Shaping an antibody against a bacterial GIY-YIG domain-containing protein

A surface that mixes charged side chains with aromatic and aliphatic ones poses an awkward problem: a binder must cover the greasy parts without leaving a buried charge unpaired. This largely helical site on a bacterial GIY-YIG domain-containing protein posed that problem to an antibody Fv. All structures and binding effects described here were computed and should not be taken as experimental findings.

Target sequence: MERRSHVYMLASRRNGTLYTGSTIDLARRIYEHRTGAMPGFTRDYGVTMLVWYEEYPRINDARIREYAIKRWRRAWKLALIEAFNPARRDLYEELGF

Starting antibody: VH: QVQLVQSGAEVKKPGASVKVSCKASGYTFTGHYIHWVRQAPGQGLEWMGYILPRNGETKYHQNFKDRVTMTRDTSISTAYMELSRLRSDDTAVYYCARPGDSYPGDGGLAYWGQGTTVTVSS VL: DIVMSQSPSSLSASVGDRVTITCKSSQSIYNSILKKNLLAWYQQKPGKSPKLLIYWASNRESGVPDRFSGSGSGTDFTLTISSLQPEDFATYYCQQKYRGKTFGQGTKLEIK

Predicted starting complex, target first:
Amino acid sequence: MERRSHVYMLASRRNGTLYTGSTIDLARRIYEHRTGAMPGFTRDYGVTMLVWYEEYPRINDARIREYAIKRWRRAWKLALIEAFNPARRDLYEELGF
Amino acid sequence: QVQLVQSGAEVKKPGASVKVSCKASGYTFTGHYIHWVRQAPGQGLEWMGYILPRNGETKYHQNFKDRVTMTRDTSISTAYMELSRLRSDDTAVYYCARPGDSYPGDGGLAYWGQGTTVTVSS
Amino acid sequence: DIVMSQSPSSLSASVGDRVTITCKSSQSIYNSILKKNLLAWYQQKPGKSPKLLIYWASNRESGVPDRFSGSGSGTDFTLTISSLQPEDFATYYCQQKYRGKTFGQGTKLEIK
Repeated sequence: MERRSHVYMLASRRNGTLYTGSTIDLARRIYEHRTGAMPGFTRDYGVTMLVWYEEYPRINDARIREYAIKRWRRAWKLALIEAFNPARRDLYEELGF
Repeated sequence: QVQLVQSGAEVKKPGASVKVSCKASGYTFTGHYIHWVRQAPGQGLEWMGYILPRNGETKYHQNFKDRVTMTRDTSISTAYMELSRLRSDDTAVYYCARPGDSYPGDGGLAYWGQGTTVTVSS
Repeated sequence: DIVMSQSPSSLSASVGDRVTITCKSSQSIYNSILKKNLLAWYQQKPGKSPKLLIYWASNRESGVPDRFSGSGSGTDFTLTISSLQPEDFATYYCQQKYRGKTFGQGTKLEIK
């Protein structure tokens, strides 16, 4: 089975709370975050705006990247987002919603 | 069974507003977007926008953004579409619809209400 | 807006015929994140709500008969009905979900 893996970051707003995750199905995972189907941090704090993602051929590679990013200083996460998404757009539209 | 049941037919004068309701049952109302699509007599389908009932987030097609308001009441699992400053060319059947379960984020609209006929005449 | 152009606007056919309806978008509707073309096909009978047949250009929705198939990529898409049945006489719409969710103008399929 071919898998499309991603590491991604969500924000509550432009300068708000950040969340990092990984998945084998980005579109479904973002839908779940936005609709509140996933109990936990992002649902409780409204962290649903997709601001950054990166594709990997294997979920393990995405997880390694996820764990690294989770340990980064906030400034480094914001720099990565700025380089990728300078307008800080909510990228969920790119997933076909 | 997923059901979307819409309010009844309406006859309006130009300049008035209409508010169509769409009551959802058979699923968790807050867990799926509700889209609105209209169809003028003898014409094709026209996407108007959507709402996410969980938080009220909306997106409207540019053609409607100045005149349409989509809302919901989660306590009664009902979505609403209000179109203001009606014109005769707003005469249409208005549908609510929900994405399918197979791939709800990026699939097609699998569940449709029965439609609400709105007639705008002078 | 992405314009969706269907052809033909109408056609007549007999039960048992193979029918092909095309849909062309004014720009590519391929989503590189999903690796899918974001195109849906709907069937609508007079006085009824639309029924989803195909999503992602080629995936049949649950409960849709095998005689319906979708194909194409980028800007050019086709709905094929391999052997028409009496219940297939209807109007068919494509819809892009890439930007703005626009529908084609429809193709009316009538009994000959």

Numbering runs sequentially along each chain rather than by an antibody scheme. Each variant was compared with the parent sequence, meaning the best design up to that point.

Carrying tyrosine in place of heavy-chain Gly31, leucine in place of heavy-chain Tyr103 and glycine in place of light-chain Lys97, the modelled complex appeared more stable than the starting one. The new tyrosine rested against target Gly36 and Ala37, while the leucine gave up a hydrogen bond to target Asp25 and only grazed Arg28. The glycine, like the lysine, brushed target Gly96. No swap could be credited alone, and all were carried forward.

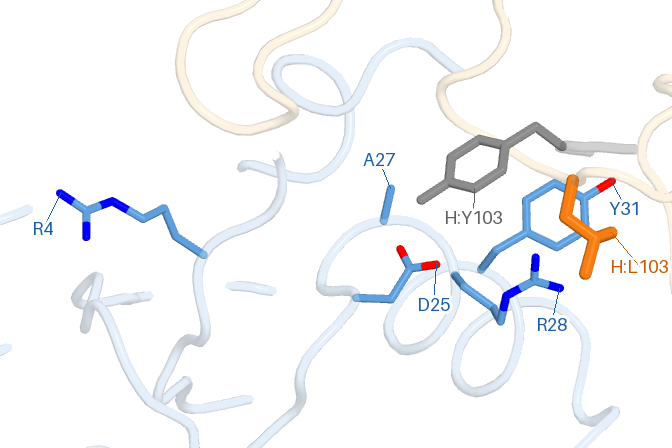
Leucine (orange) in place of heavy-chain Tyr103 (gray), with target residues including Asp25 and Arg28 in blue. Dashes in these pictures mark polar contacts in a single prediction; the description keeps to bonds found in a majority of the models.

When threonine was introduced in place of light-chain Leu34, predicted binding improved. Leucine had leaned on target Ala27, whereas threonine only skimmed Ala27 and Leu95. The lighter contact did not explain the gain, although a smaller, more polar residue may have suited this spot. The swap was kept.

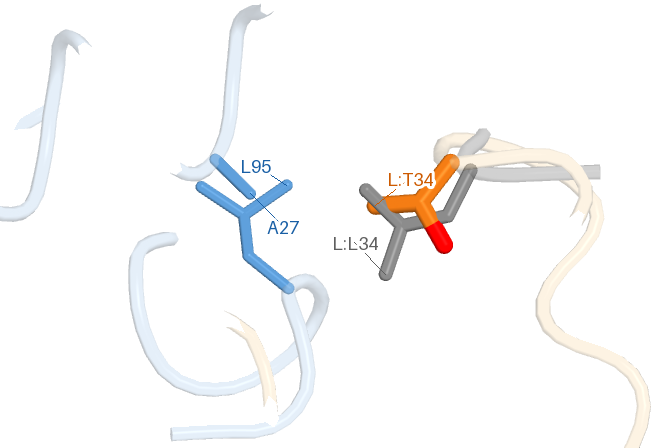
Threonine in place of light-chain Leu34, with target Ala27 and Leu95.

The computed outcome for glycine in place of heavy-chain Tyr31, together with serine in place of heavy-chain Pro104, was a gain. The restored glycine gave up the tyrosine's contacts, and serine lay against target Ala27 and Arg28 where proline had met Arg28 and Tyr31. Heavy-chain Trp47 and Tyr50 now closed against target Phe97, while heavy-chain Tyr33 traded that ring for target Tyr92. Better aromatic packing may have helped, and this variant became the parent sequence.

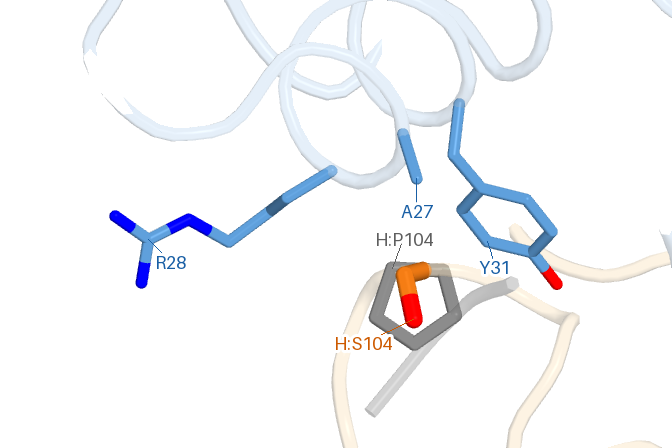
Serine in place of heavy-chain Pro104, with target Ala27, Arg28 and Tyr31.

With glutamine in place of heavy-chain Leu103 and tyrosine in place of light-chain Asn31, expected binding was sharply reduced. Glutamine found no lasting partner. Asparagine had hydrogen-bonded to the backbone of target Glu94 and Leu95, but the longer tyrosine bonded to that of Leu91 instead. Target Phe97 also lost heavy-chain Trp47 and Tyr50, suggesting a disturbed hold on the target's tail. Neither swap was kept.

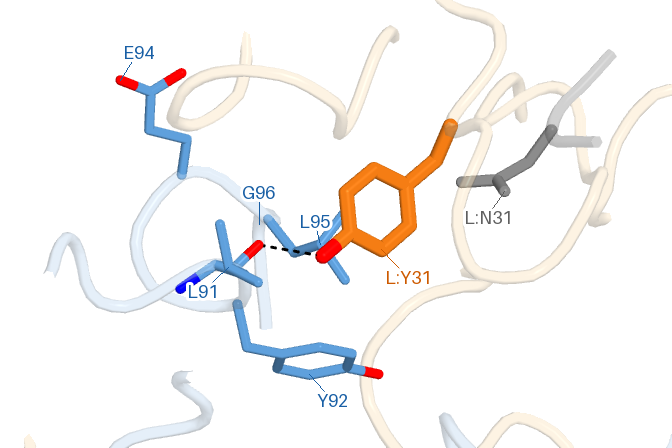
Tyrosine in place of light-chain Asn31, with target Leu91, Glu94 and Leu95.

The variant with methionine in place of heavy-chain Asp106 and leucine in place of light-chain Ile33 was predicted to be a badly compromised binder and was dropped. Methionine pressed on target Phe97, which aspartate had only brushed, and heavy-chain Trp47 and Lys59 lost that ring. Leucine reached target His6 and Leu26 but left Glu94. The new contacts may have displaced more useful ones.

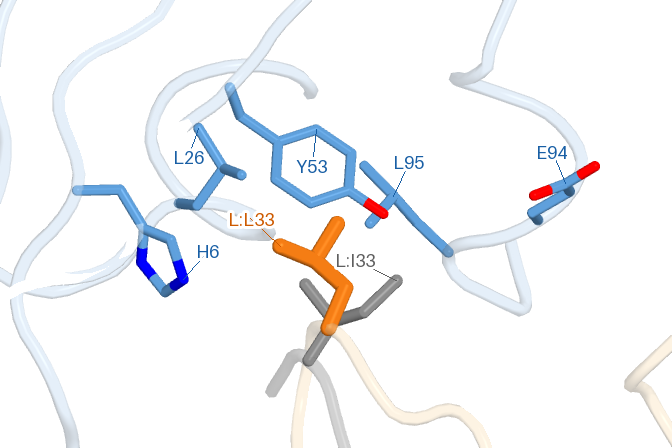
Leucine in place of light-chain Ile33, with target His6, Leu26, Tyr53 and Leu95.

Isoleucine in place of heavy-chain Glu57, with valine in place of light-chain Ile33, greatly lowered predicted affinity. The glutamate's salt bridge to target Arg34 vanished, and isoleucine offered nothing steady in return. Valine retained target Tyr53 and Leu95 but lost Glu94. Removing a negative charge near target Asp90 apparently could not compensate, and the parent sequence stood.

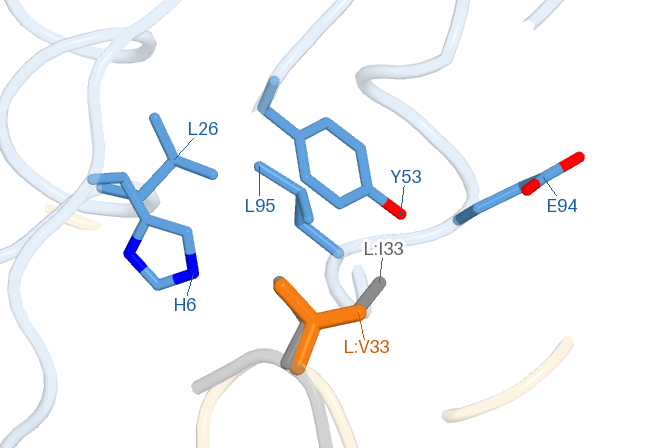
Valine in place of light-chain Ile33, with target Tyr53, Glu94 and Leu95.

Carrying serine in place of Arg54, aspartate in place of Leu103 and phenylalanine in place of Asp106, all heavy-chain swaps, the modelled complex appeared far less stable. Serine lost the arginine's packing against target Thr35, Gly36 and Arg43, and the new aspartate made no persistent contact. Phenylalanine nestled among target Ala27, Tyr31, Tyr92 and the tail, but heavy-chain Trp47 and Lys59 again parted from target Phe97. Despite the ring's broad contact, the variant was discarded.

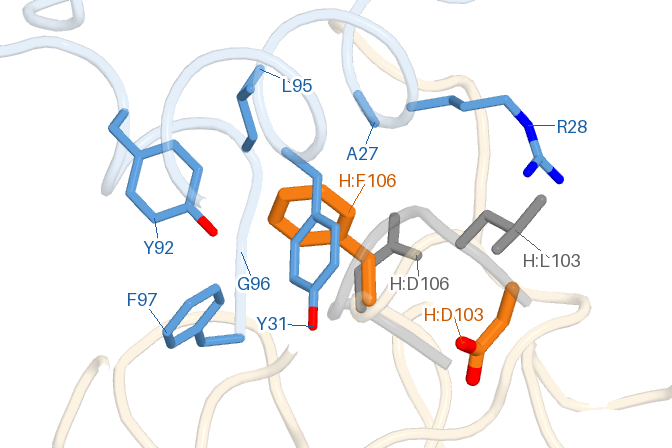
Phenylalanine in place of heavy-chain Asp106 and aspartate in place of heavy-chain Leu103, with target Arg28, Tyr31, Tyr92 and Phe97.

When aspartate was introduced in place of heavy-chain Leu52, predicted binding was severely weakened. Leucine had covered target Arg34 and Thr35. Aspartate formed a salt bridge with Arg34, but it sat near target Asp90, and the arginine lost its bonds to heavy-chain Tyr33 and Glu57. The added charge probably disrupted a network that was already satisfied, so leucine stayed.

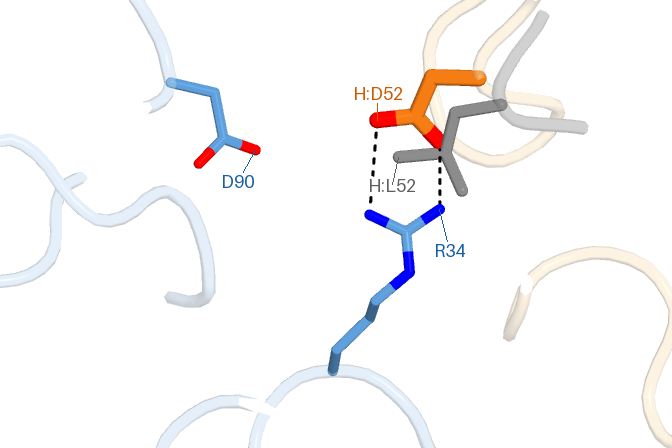
Aspartate in place of heavy-chain Leu52, with target Arg34 and Asp90 and the old binder laid onto the new pose.

The computed outcome for phenylalanine in place of heavy-chain Asp106, paired with valine in place of light-chain Asn31, was a large loss. Valine's side chain could not reproduce the asparagine's hydrogen bonds to the target backbone. Phenylalanine met target Ala27, Tyr31 and Phe97, while heavy-chain Trp47 and Lys59 lost Phe97. Either swap could have been responsible, and neither was retained.

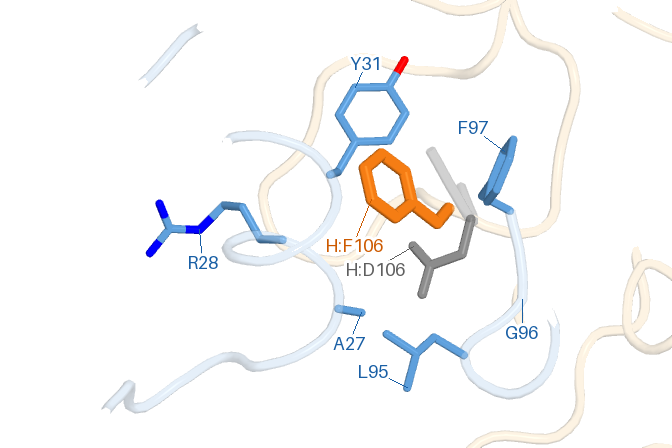
Phenylalanine in place of heavy-chain Asp106, with target Ala27, Tyr31 and Phe97.

With histidine in place of light-chain Tyr98, expected binding was maintained. Both rings only grazed target Glu93 and Gly96, so little seemed to be at stake. The parent sequence kept its tyrosine.

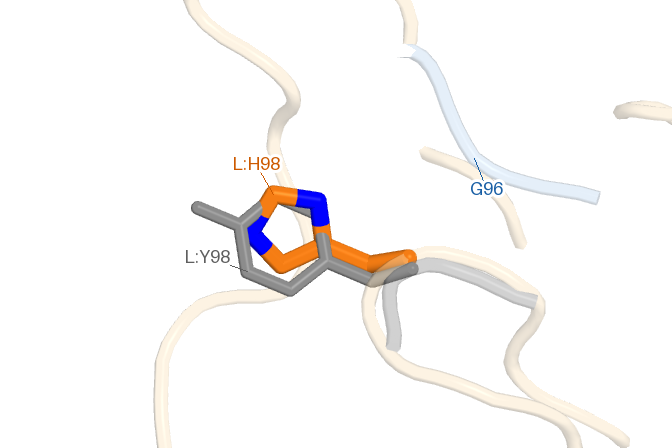
Histidine in place of light-chain Tyr98, with target Gly96.

The variant with histidine in place of light-chain Arg99 was predicted to bind about as well as the parent sequence. Arginine had made only glancing contact with target Glu93 and Glu94, and histidine made none that lasted. Nearby opposite charges had apparently contributed little. The swap was not adopted.

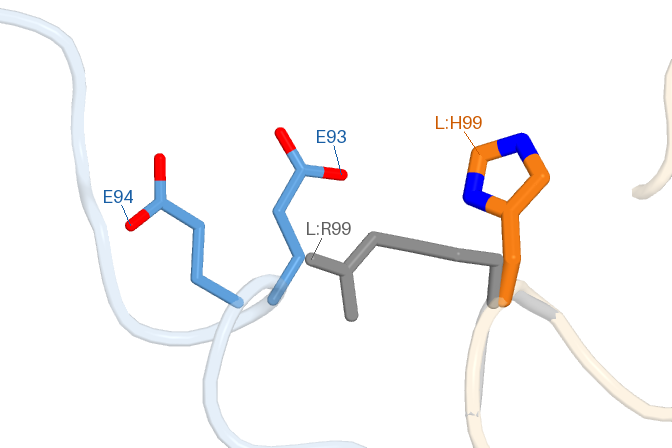
Histidine in place of light-chain Arg99, with target Glu93 and Glu94.

Glutamate in place of heavy-chain Leu52 lowered predicted affinity steeply and was rejected. The variant could not be placed reliably on the target, so its contacts were unknown. Together with the aspartate result, this suggested that the surface of target Arg34 and Thr35 preferred a nonpolar cover to another acid.

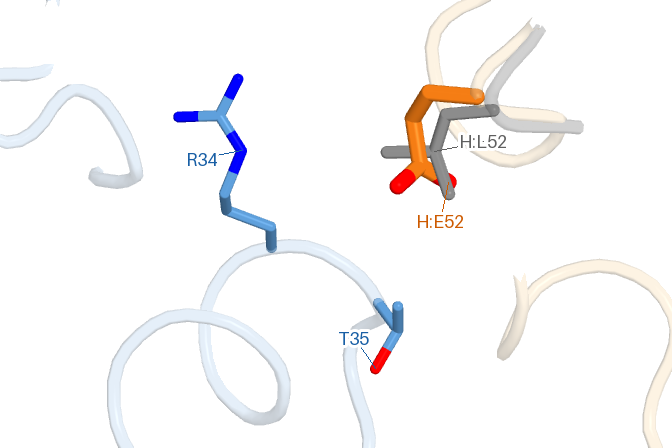
Glutamate in place of heavy-chain Leu52, laid onto the earlier design's pose, with target Arg34 and Thr35.

Carrying arginine in place of light-chain Gly97, the modelled complex appeared less stable. In the parent sequence, this glycine had by now formed a backbone-to-backbone hydrogen bond with target Phe97. Arginine merely brushed target Gly96 and Phe97, and heavy-chain Trp47 and Tyr50 lost the ring. A long side chain probably hindered the tail's close approach, and glycine stayed.

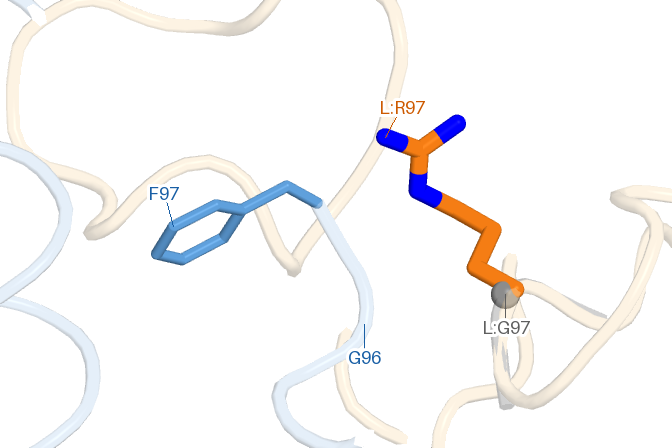
Arginine in place of light-chain Gly97, with target Gly96 and Phe97.

When lysine was introduced in place of heavy-chain Gly31, with glycine in place of both light-chain Lys35 and Arg99, predicted binding was essentially unchanged. The new lysine gained a backbone hydrogen bond with target Thr35 and contact with Ala37. The light chain lost its salt bridge to target Glu55 and the arginine's faint contacts, while its Tyr30 bonded to target Arg4. Gains and losses may have cancelled, and the parent sequence remained.

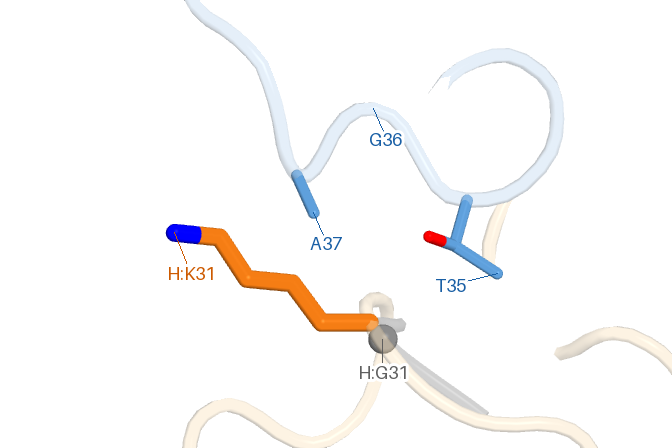
Lysine in place of heavy-chain Gly31, with target Thr35, Gly36 and Ala37.

The computed outcome for tryptophan in place of heavy-chain Leu103 and lysine in place of heavy-chain Ser104 was a large loss. Tryptophan, like leucine, hardly reached target Arg28. Lysine lay against target Tyr31, abandoning the serine's contacts with Ala27 and Arg28. Added bulk, or positive charge near that arginine, may have been the cost. Both swaps were dropped.

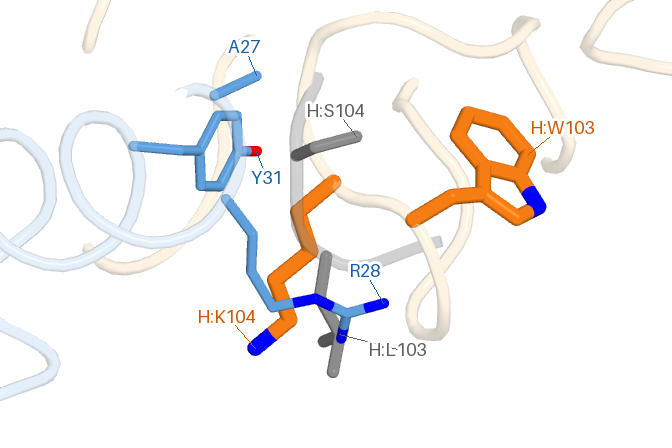
Lysine in place of heavy-chain Ser104 and tryptophan in place of heavy-chain Leu103, with target Ala27, Arg28 and Tyr31.

With phenylalanine in place of heavy-chain Ser104 and valine in place of light-chain Lys35, expected binding was greatly reduced. Phenylalanine exchanged target Ala27 for Tyr31, valine forfeited the salt bridge to target Glu55, and heavy-chain Trp47 and Lys59 released target Phe97. Since losing that bridge had been tolerated earlier, the bulky ring was the likelier cause, though it was not tested alone. Neither swap was kept.

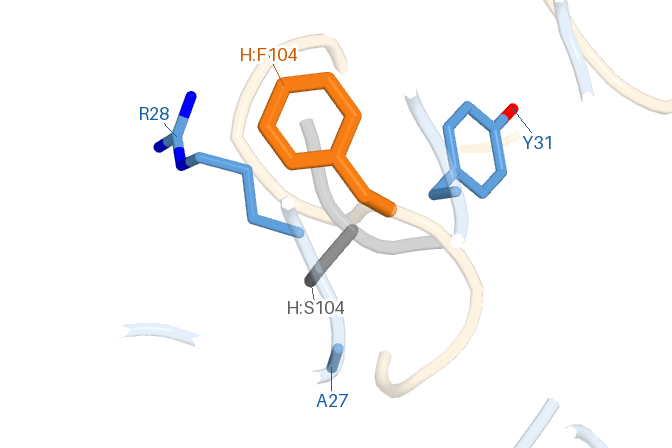
Phenylalanine in place of heavy-chain Ser104, with target Ala27, Arg28 and Tyr31.

The best design overall was the third variant, predicted to bind far better than the start through a confidently modelled interface. It differed from the start by heavy-chain Leu103 and Ser104 and light-chain Thr34 and Gly97.

Final antibody: VH: QVQLVQSGAEVKKPGASVKVSCKASGYTFTGHYIHWVRQAPGQGLEWMGYILPRNGETKYHQNFKDRVTMTRDTSISTAYMELSRLRSDDTAVYYCARPGDSLSGDGGLAYWGQGTTVTVSS VL: DIVMSQSPSSLSASVGDRVTITCKSSQSIYNSITKKNLLAWYQQKPGKSPKLLIYWASNRESGVPDRFSGSGSGTDFTLTISSLQPEDFATYYCQQGYRGKTFGQGTKLEIK

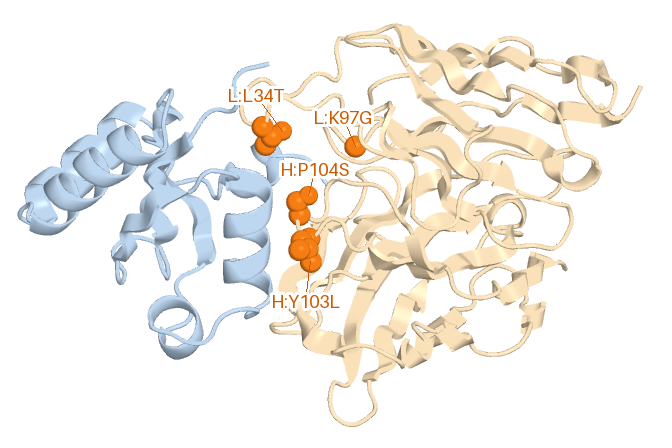
The whole final complex, with the target pale blue, the binder pale orange and side chains that differ from the start as orange spheres.

The predictions favored a binder that held both the target's tail and its Arg34. At the tail, heavy-chain Trp47, Tyr50 and Lys59 surrounded target Phe97, light-chain Asn31, Gly97 and Lys101 hydrogen-bonded to the backbone, and light-chain Ile33 gave nonpolar cover to target Leu95 and nearby Tyr53. Target Arg34 was best served by heavy-chain partners with distinct jobs: nonpolar Leu52, acidic Glu57 and hydrogen-bonding Tyr33. Small polar residues were favored at light-chain 34 and, less certainly, heavy-chain 104, while heavy-chain 31 and light-chain 98 and 99 appeared tolerant.

The predictions argued against acids at heavy-chain 52 and arginine at light-chain 97. On the evidence of combined swaps only, they also disfavored bulk at heavy-chain 104 or 106 and replacing light-chain Asn31 or Ile33. Added contacts did not pay when they came at the expense of these arrangements around target Arg34 and Phe97.